A minibinder for a DUF6998 domain-containing protein

The target is a DUF6998 domain-containing protein from unclassified Chloroflexota, possibly represented here by a single domain.

Target sequence: MPGFDFSHQTDNELLATYSELMEELRQRQVIRTNNNPVADYAEKVAIESLNLSAVGKEQKGFDAVDRKGRKYQIKGRRLTRHNSSRQLGVIRNLDERLFDYLIAVIFDEAFGVKEIWQIPQAFVTRYATLSQHQNGHIFFADPNTLTTGKGVTRIL

The starting binder has 93 residues: MKKERFKAIIVKDDGEPFKLGEEISDNHIYEELEPFEVEFDEDDEDFPYDKIQKKALEALKKKGIDLSFSDLIIKESKYNEDKKIFEILFRIL

Folding the sequences together gives this model.
Amino acid sequence: MPGFDFSHQTDNELLATYSELMEELRQRQVIRTNNNPVADYAEKVAIESLNLSAVGKEQKGFDAVDRKGRKYQIKGRRLTRHNSSRQLGVIRNLDERLFDYLIAVIFDEAFGVKEIWQIPQAFVTRYATLSQHQNGHIFFADPNTLTTGKGVTRIL
Amino acid sequence: MKKERFKAIIVKDDGEPFKLGEEISDNHIYEELEPFEVEFDEDDEDFPYDKIQKKALEALKKKGIDLSFSDLIIKESKYNEDKKIFEILFRIL
Repeated sequence: MPGFDFSHQTDNELLATYSELMEELRQRQVIRTNNNPVADYAEKVAIESLNLSAVGKEQKGFDAVDRKGRKYQIKGRRLTRHNSSRQLGVIRNLDERLFDYLIAVIFDEAFGVKEIWQIPQAFVTRYATLSQHQNGHIFFADPNTLTTGKGVTRIL
Repeated sequence: MKKERFKAIIVKDDGEPFKLGEEISDNHIYEELEPFEVEFDEDDEDFPYDKIQKKALEALKKKGIDLSFSDLIIKESKYNEDKKIFEILFRIL
């Protein structure tokens, strides 16, 4: 699909367009803030795809639950031509086992959903990186490792 | 943009819980790499684990060891204040 031609707009006109787009997405409840559309949209996608219920901000260590009470942490990652990293955001308190599954939602550059992985907490603990300087654990949603992982399910 | 120095040690996957800052016997070390630099924009990028791994794989290839991204995992990352270097512990799969 050809993109919109921005070549005739000033920098300020582009930033104003961005602001209006972000507000529309907020009104549609796709995002909650202007600063983290990847994380917000990943939660929406995962909740809808797995028929989950979002939990309030007061809940520590997970973002959603299913009808059986299983707890889900949701992380999103957008792959771009400039950065194809599958590094997910820092997971706090991984050793406290506060979730049963990690859901990794992988987007292409245009925010199309490429992959959704359901990953058991035990697998995350086994393969996560301990980052002492970031005070947490880092998980990489690498398809090669995930496709052979015990209990790992590819939802999409 | 920042340039940071990294010291990488690669250990064998033999079930031992290896940690940075603890003594690791030579028979568990798969490879120890010379320090290398990674450049990243600390304002716009996550901490650059992918770039670090790419540099490590390049260094291994120069030593005749041809591995892919999926052959290594990063087990631990920490900053050594005394040596002013990030230390990275890899495990070979």

The site centres on the target strand Thr129 to Ser131, which pairs with the binder's fourth strand through backbone hydrogen bonds. Beside it, target Gln87, Gln134, Ile138 and Phe140 surround Tyr49 of the binder's first helix. Every structure and binding outcome described here is computed rather than measured. Each step is compared with the reference, the best design so far.

The binder is first altered by D46E+F47A+Y49A, and its predicted grip is greatly loosened. In the reference, loop residue Asp46 forms a salt bridge with target Arg77, Phe47 rests against target His133, and Tyr49 hydrogen-bonds to target Ser131 and Gln134. The variant has no reliable placement. Losing two aromatic rings is a plausible cause, though neither loss is isolated.

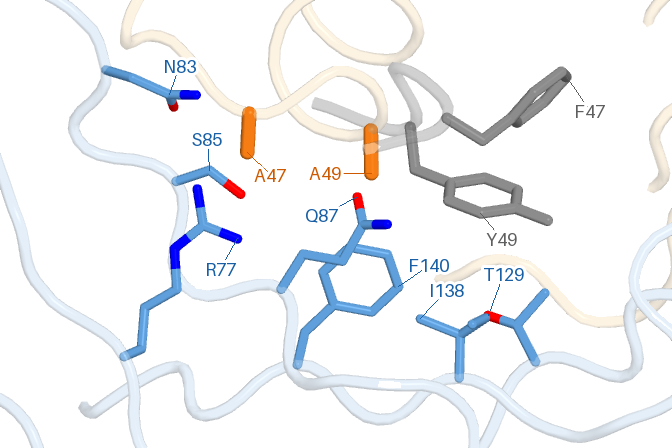
Y49A and F47A overlaid on the reference pose near target Gln87, Ile138 and Phe140, with old side chains gray, new ones orange and target residues blue. Dashes in these pictures mark polar contacts in a single prediction; the text follows the consensus of the predictions, so the two can differ.

L20E+I74N+E76M is likely a major setback. Binder Leu20, in a loop, has no lasting contact, but on the pairing strand Ile74 lies against target Thr129, while Glu76 touches target Leu130 and hydrogen-bonds to Gln132. No convincing complex emerges. Asparagine is a poor strand former and may weaken the pairing.

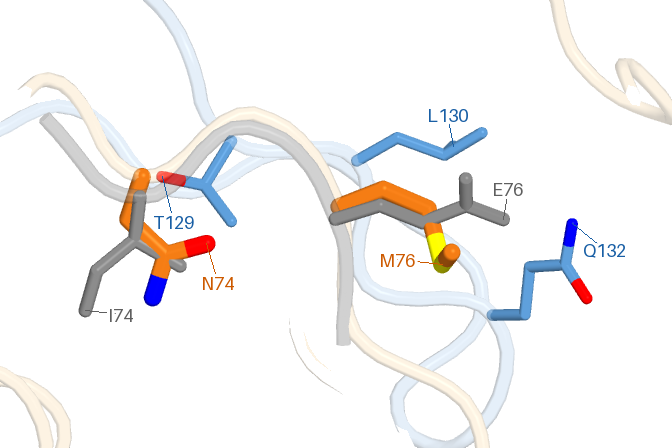
I74N and E76M beside target Thr129, Leu130 and Gln132.

The binder is changed by Y49K+K75Y+E76L, and severe impairment of binding is predicted. The mutations remove the Tyr49 ring and the side chains through which Lys75 and Glu76 hydrogen-bond to the target's Arg126 backbone and Gln132. With the variant's position uncertain, the blame cannot be apportioned.

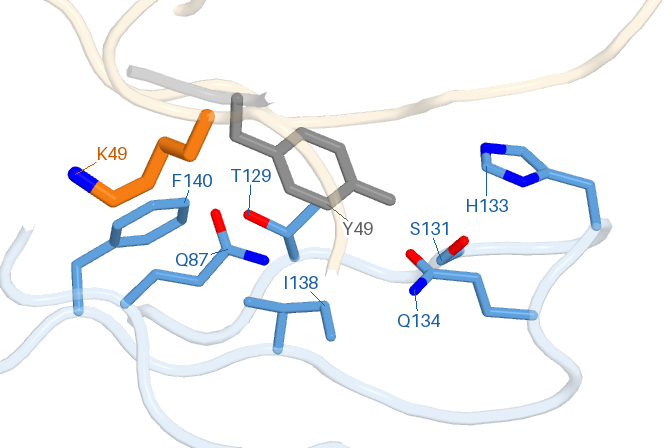
Y49K overlaid on the reference pose among target Gln87, Gln134, Ile138 and Phe140.

The I74L+E76V+S77V variant is expected to associate far less readily than the reference. The strand pairing survives, and Leu74 still meets target Thr129. However, Val76 only grazes target Thr129 and Leu130, and the valines cannot reproduce the side-chain hydrogen bonds to target Gln132 and His133. Binder Asp50 and Phe86 also lose contacts, while others form elsewhere. Backbone pairing alone seems insufficient.

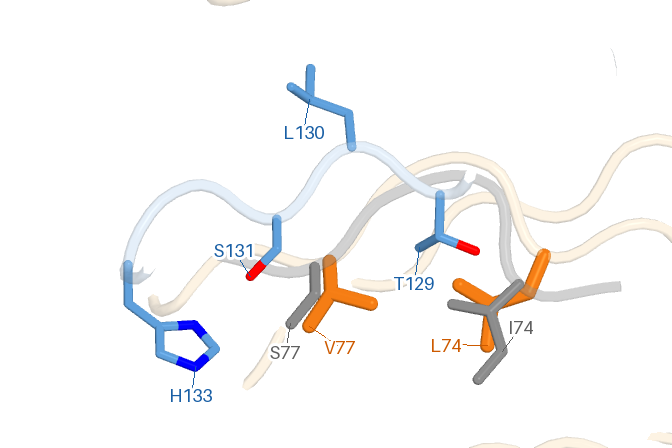
S77V and I74L along target Thr129, Leu130, Ser131 and His133.

In mutant I73Q, predicted binding is enhanced. On the binder's fourth strand, Ile73 simply leans on target Tyr127. Glutamine keeps that contact and adds a hydrogen bond to the Tyr127 backbone, apparently outweighing the lost bond between binder Lys75 and target Arg126. This variant becomes the reference.

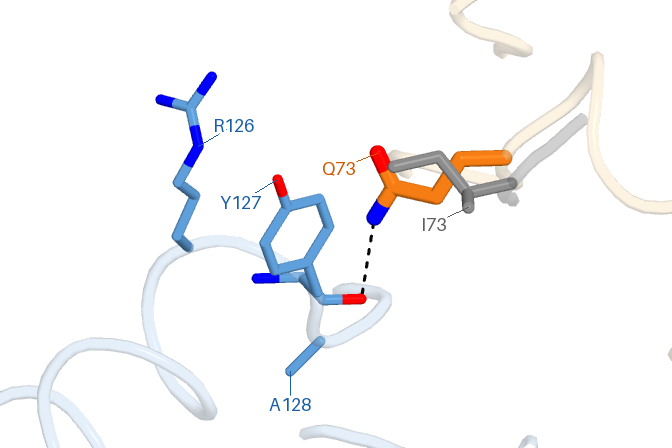
I73Q beside target Arg126, Tyr127 and Ala128.

With Y49H, computed binding goes down sharply, and no dependable pose remains. Histidine is aromatic and polar, but probably too short to both cover target Ile138 and Phe140 and reach Ser131 and Gln134 as tyrosine does.

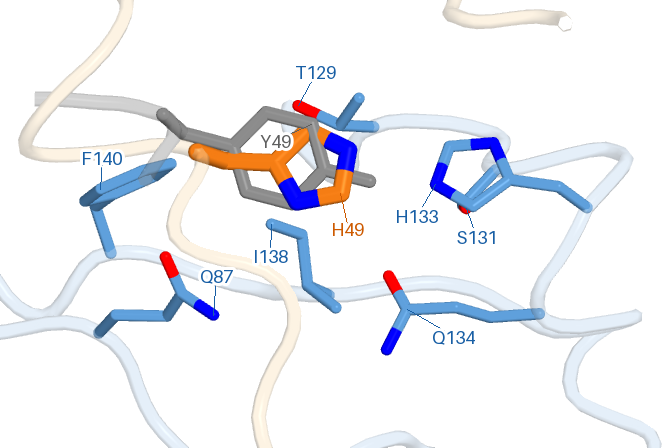
Y49H among target Ser131, Gln134, Ile138 and Phe140.

Altering the binder by F47H+D50Q+E76S greatly loosens its modelled grip. In the reference, Phe47 meets target His133, helix residue Asp50 hydrogen-bonds to target Ser85, and Glu76 spans target Leu130 and Gln132. The variant cannot be placed with confidence, perhaps because loop, helix and strand contacts are all disturbed at once.

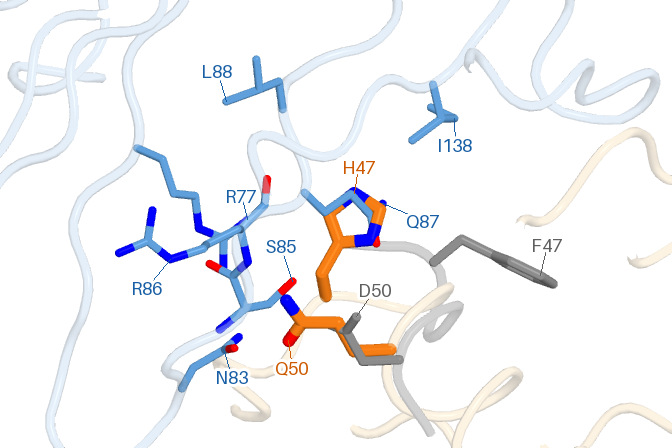
F47H and D50Q overlaid on the reference pose near target Arg77, Ser85 and Gln87.

F18M+H28Q+E76Y is likely an improvement. Tyr76 keeps the glutamate's contacts and also packs against target Gln132, as suits a broad ring with a polar tip. In the binder's loops, Met18 reaches target Leu130, where Phe18 had no persistent contact, while position 28 stays out of the interface. Binder Gly15, Pro17 and Ser70 newly engage target Arg126, Thr125 and Asn144, respectively. No single mutation can be credited, and all three pass into the reference.

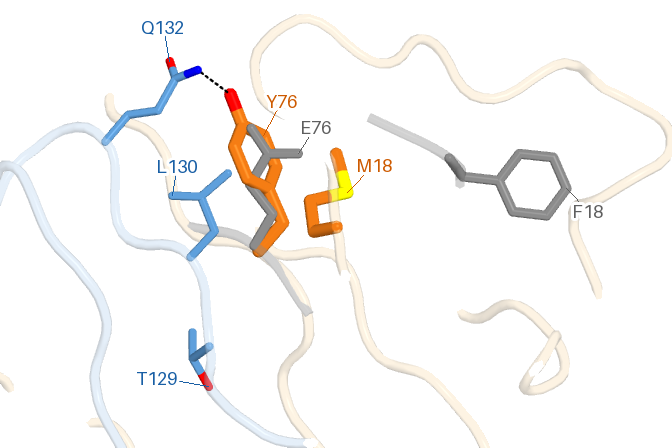
E76Y and F18M near target Thr129, Leu130 and Gln132.

The binder is changed by Y49V, and what follows is a large predicted impairment, without a trustworthy pose. Short, branched valine offers neither the ring that meets target Ile138 and Phe140 nor the hydroxyl for Ser131 and Gln134, which probably accounts for the loss.

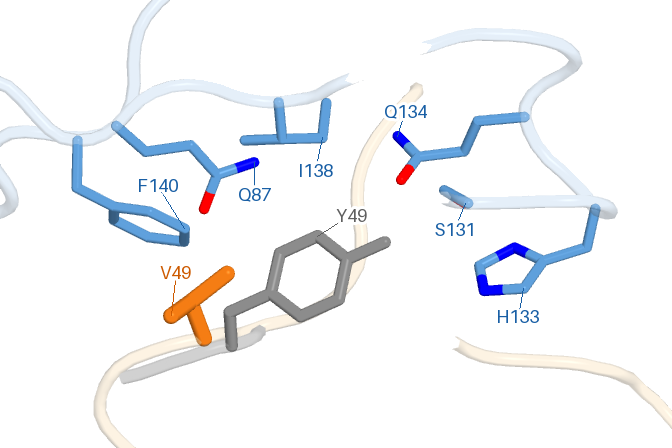
Y49V overlaid on the reference pose among target Ser131, Gln134, Ile138 and Phe140.

The Y49F variant is predicted to associate much less readily than the reference. Phenylalanine still sits against target Gln87, Ile138 and Phe140, but loses the hydrogen bonds to Ser131 and Gln134, along with the packing on Gln134. Since only the hydroxyl is removed, that group appears central to recognition of this partly polar patch.

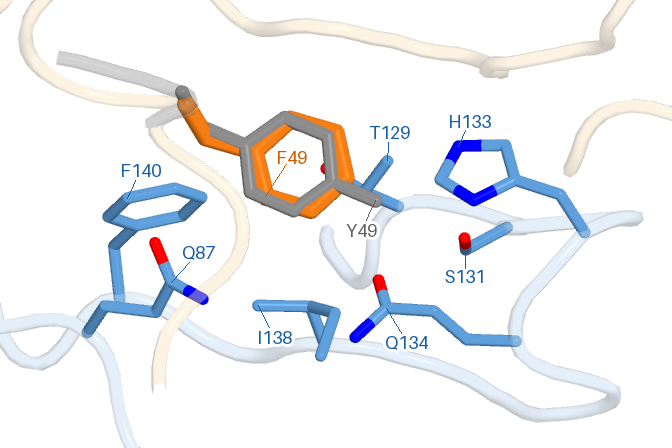
Y49F among target Gln87, Ser131, Gln134, Ile138 and Phe140.

In mutant Q73L, computed binding is diminished. Leucine keeps contact with target Tyr127 but, like the original isoleucine, has no side-chain group to bond to its backbone. This supports the inference that glutamine's advantage lies in its amide.

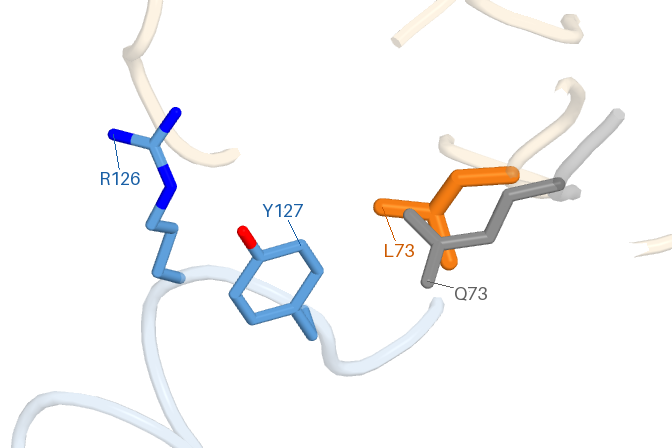
Q73L beside target Arg126 and Tyr127.

With M18F+Q53K+I74V, predicted binding goes up. The restored Phe18 now touches target Leu130 as methionine did, Val74 keeps isoleucine's backbone bond and packing with target Thr129, and helix position 53 has no regular target partner before or after. The contacts do not explain the gain. All three mutations are carried forward.

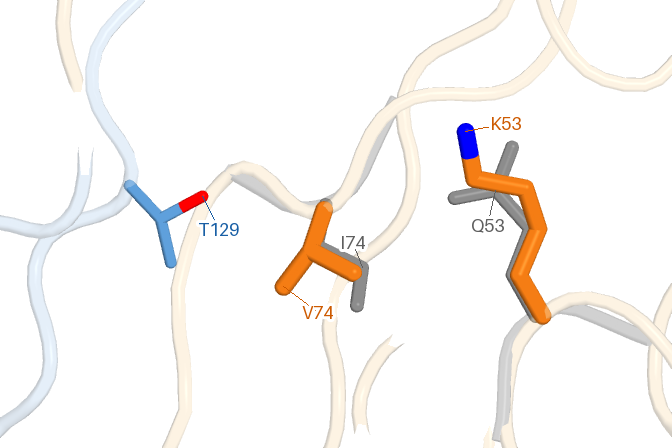
I74V and Q53K shown with target Thr129.

The binder is altered by P17I+F47Y+Y76R, and its expected grip is much loosened. Ile17 gives up proline's contact with target Thr125, and Arg76 retains target Leu130 but loses Gln132. Tyr47 stays against target His133 and adds a backbone bond to Gln87. Despite other new contacts, binder Asp13 and Gly15 release target Arg126 and binder Phe18 leaves target Leu130, suggesting that the rigid proline may help position this loop.

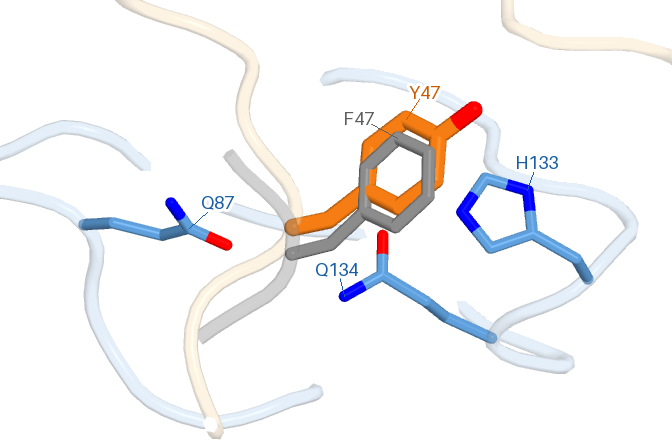
F47Y near target Gln87, His133 and Gln134.

G15A+E16M+V74L is likely a serious setback. Leu74 preserves valine's contacts with target Thr129, but Ala15 loses glycine's backbone bond to target Arg126, and Met16 lacks even glutamate's glancing contact there. Also gone are the salt bridge from binder Asp13 to that arginine and the contacts of binder Phe18 and Asp46 with target Leu130 and Asn83. The loop may need a backbone shape that glycine adopts more easily, though the other mutations could contribute.

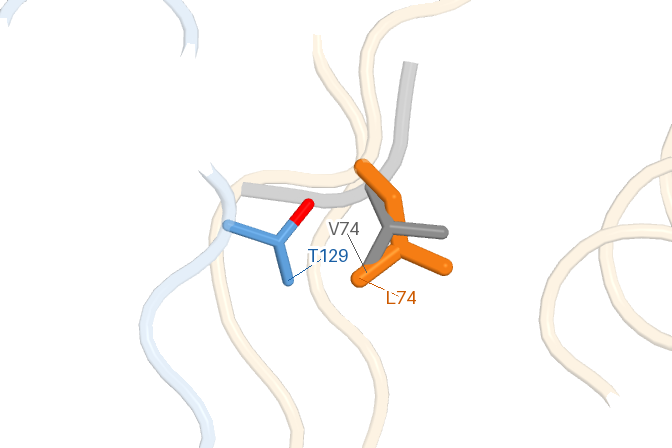
V74L beside target Thr129.

Changing the binder by D13Y+F47H+D50E brings a steep predicted impairment, and no credible pose is found. Tyrosine cannot replace the charge that Asp13 offers target Arg126, histidine presents a more polar ring than Phe47 to target His133, and glutamate lengthens the side chain that bonded to target Ser85. Any of these could be responsible.

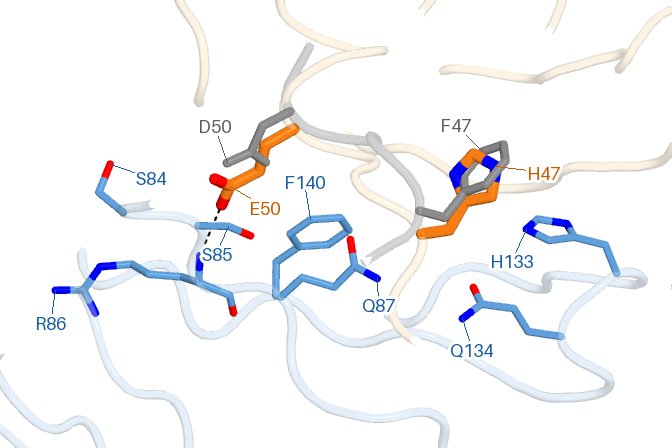
D50E and F47H near target Ser85, Gln87 and His133.

The best design is therefore the reference established by M18F+Q53K+I74V. It differs from the start by H28Q+Q53K+I73Q+I74V+E76Y and is predicted to bind far better, through a confidently modelled interface.

Final sequence: MKKERFKAIIVKDDGEPFKLGEEISDNQIYEELEPFEVEFDEDDEDFPYDKIKKKALEALKKKGIDLSFSDLQVKYSKYNEDKKIFEILFRIL

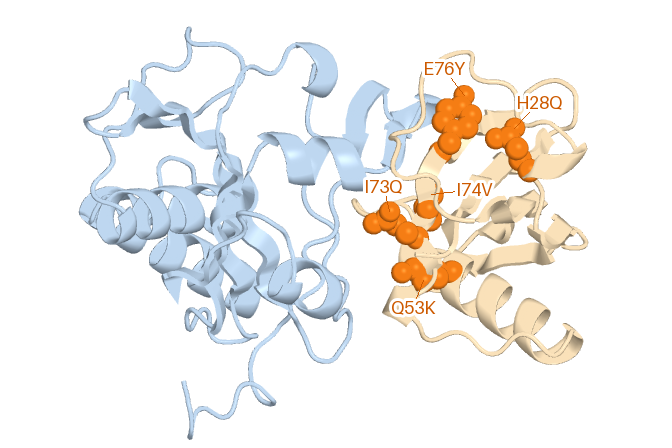
The whole final complex, with the target pale blue, the binder pale orange and side chains that differ from the start as orange spheres.

The predictions favor a binder that pairs a strand with target Thr129 to Gln132 and sets a tyrosine beside it. The clearest evidence concerns binder position 49, which appears to need both ring and hydroxyl, and position 73, where glutamine bonds to the target's Tyr127 backbone and outperforms isoleucine and leucine.

Other preferences rest on combined mutations and are less certain. Along the binder strand, the predictions favor a beta-branched residue at 74, tyrosine at 76 against target Leu130 and Gln132, and serine at 77 for target His133. Around it, they favor keeping the binder's acidic Asp46 and Asp50, aromatic Phe47, and the loop that presents Asp13, Gly15 and Pro17 to target Arg126 and Thr125. They argue against replacing Tyr49, disturbing that loop, or exchanging the strand's hydrogen-bonding side chains for purely hydrophobic ones.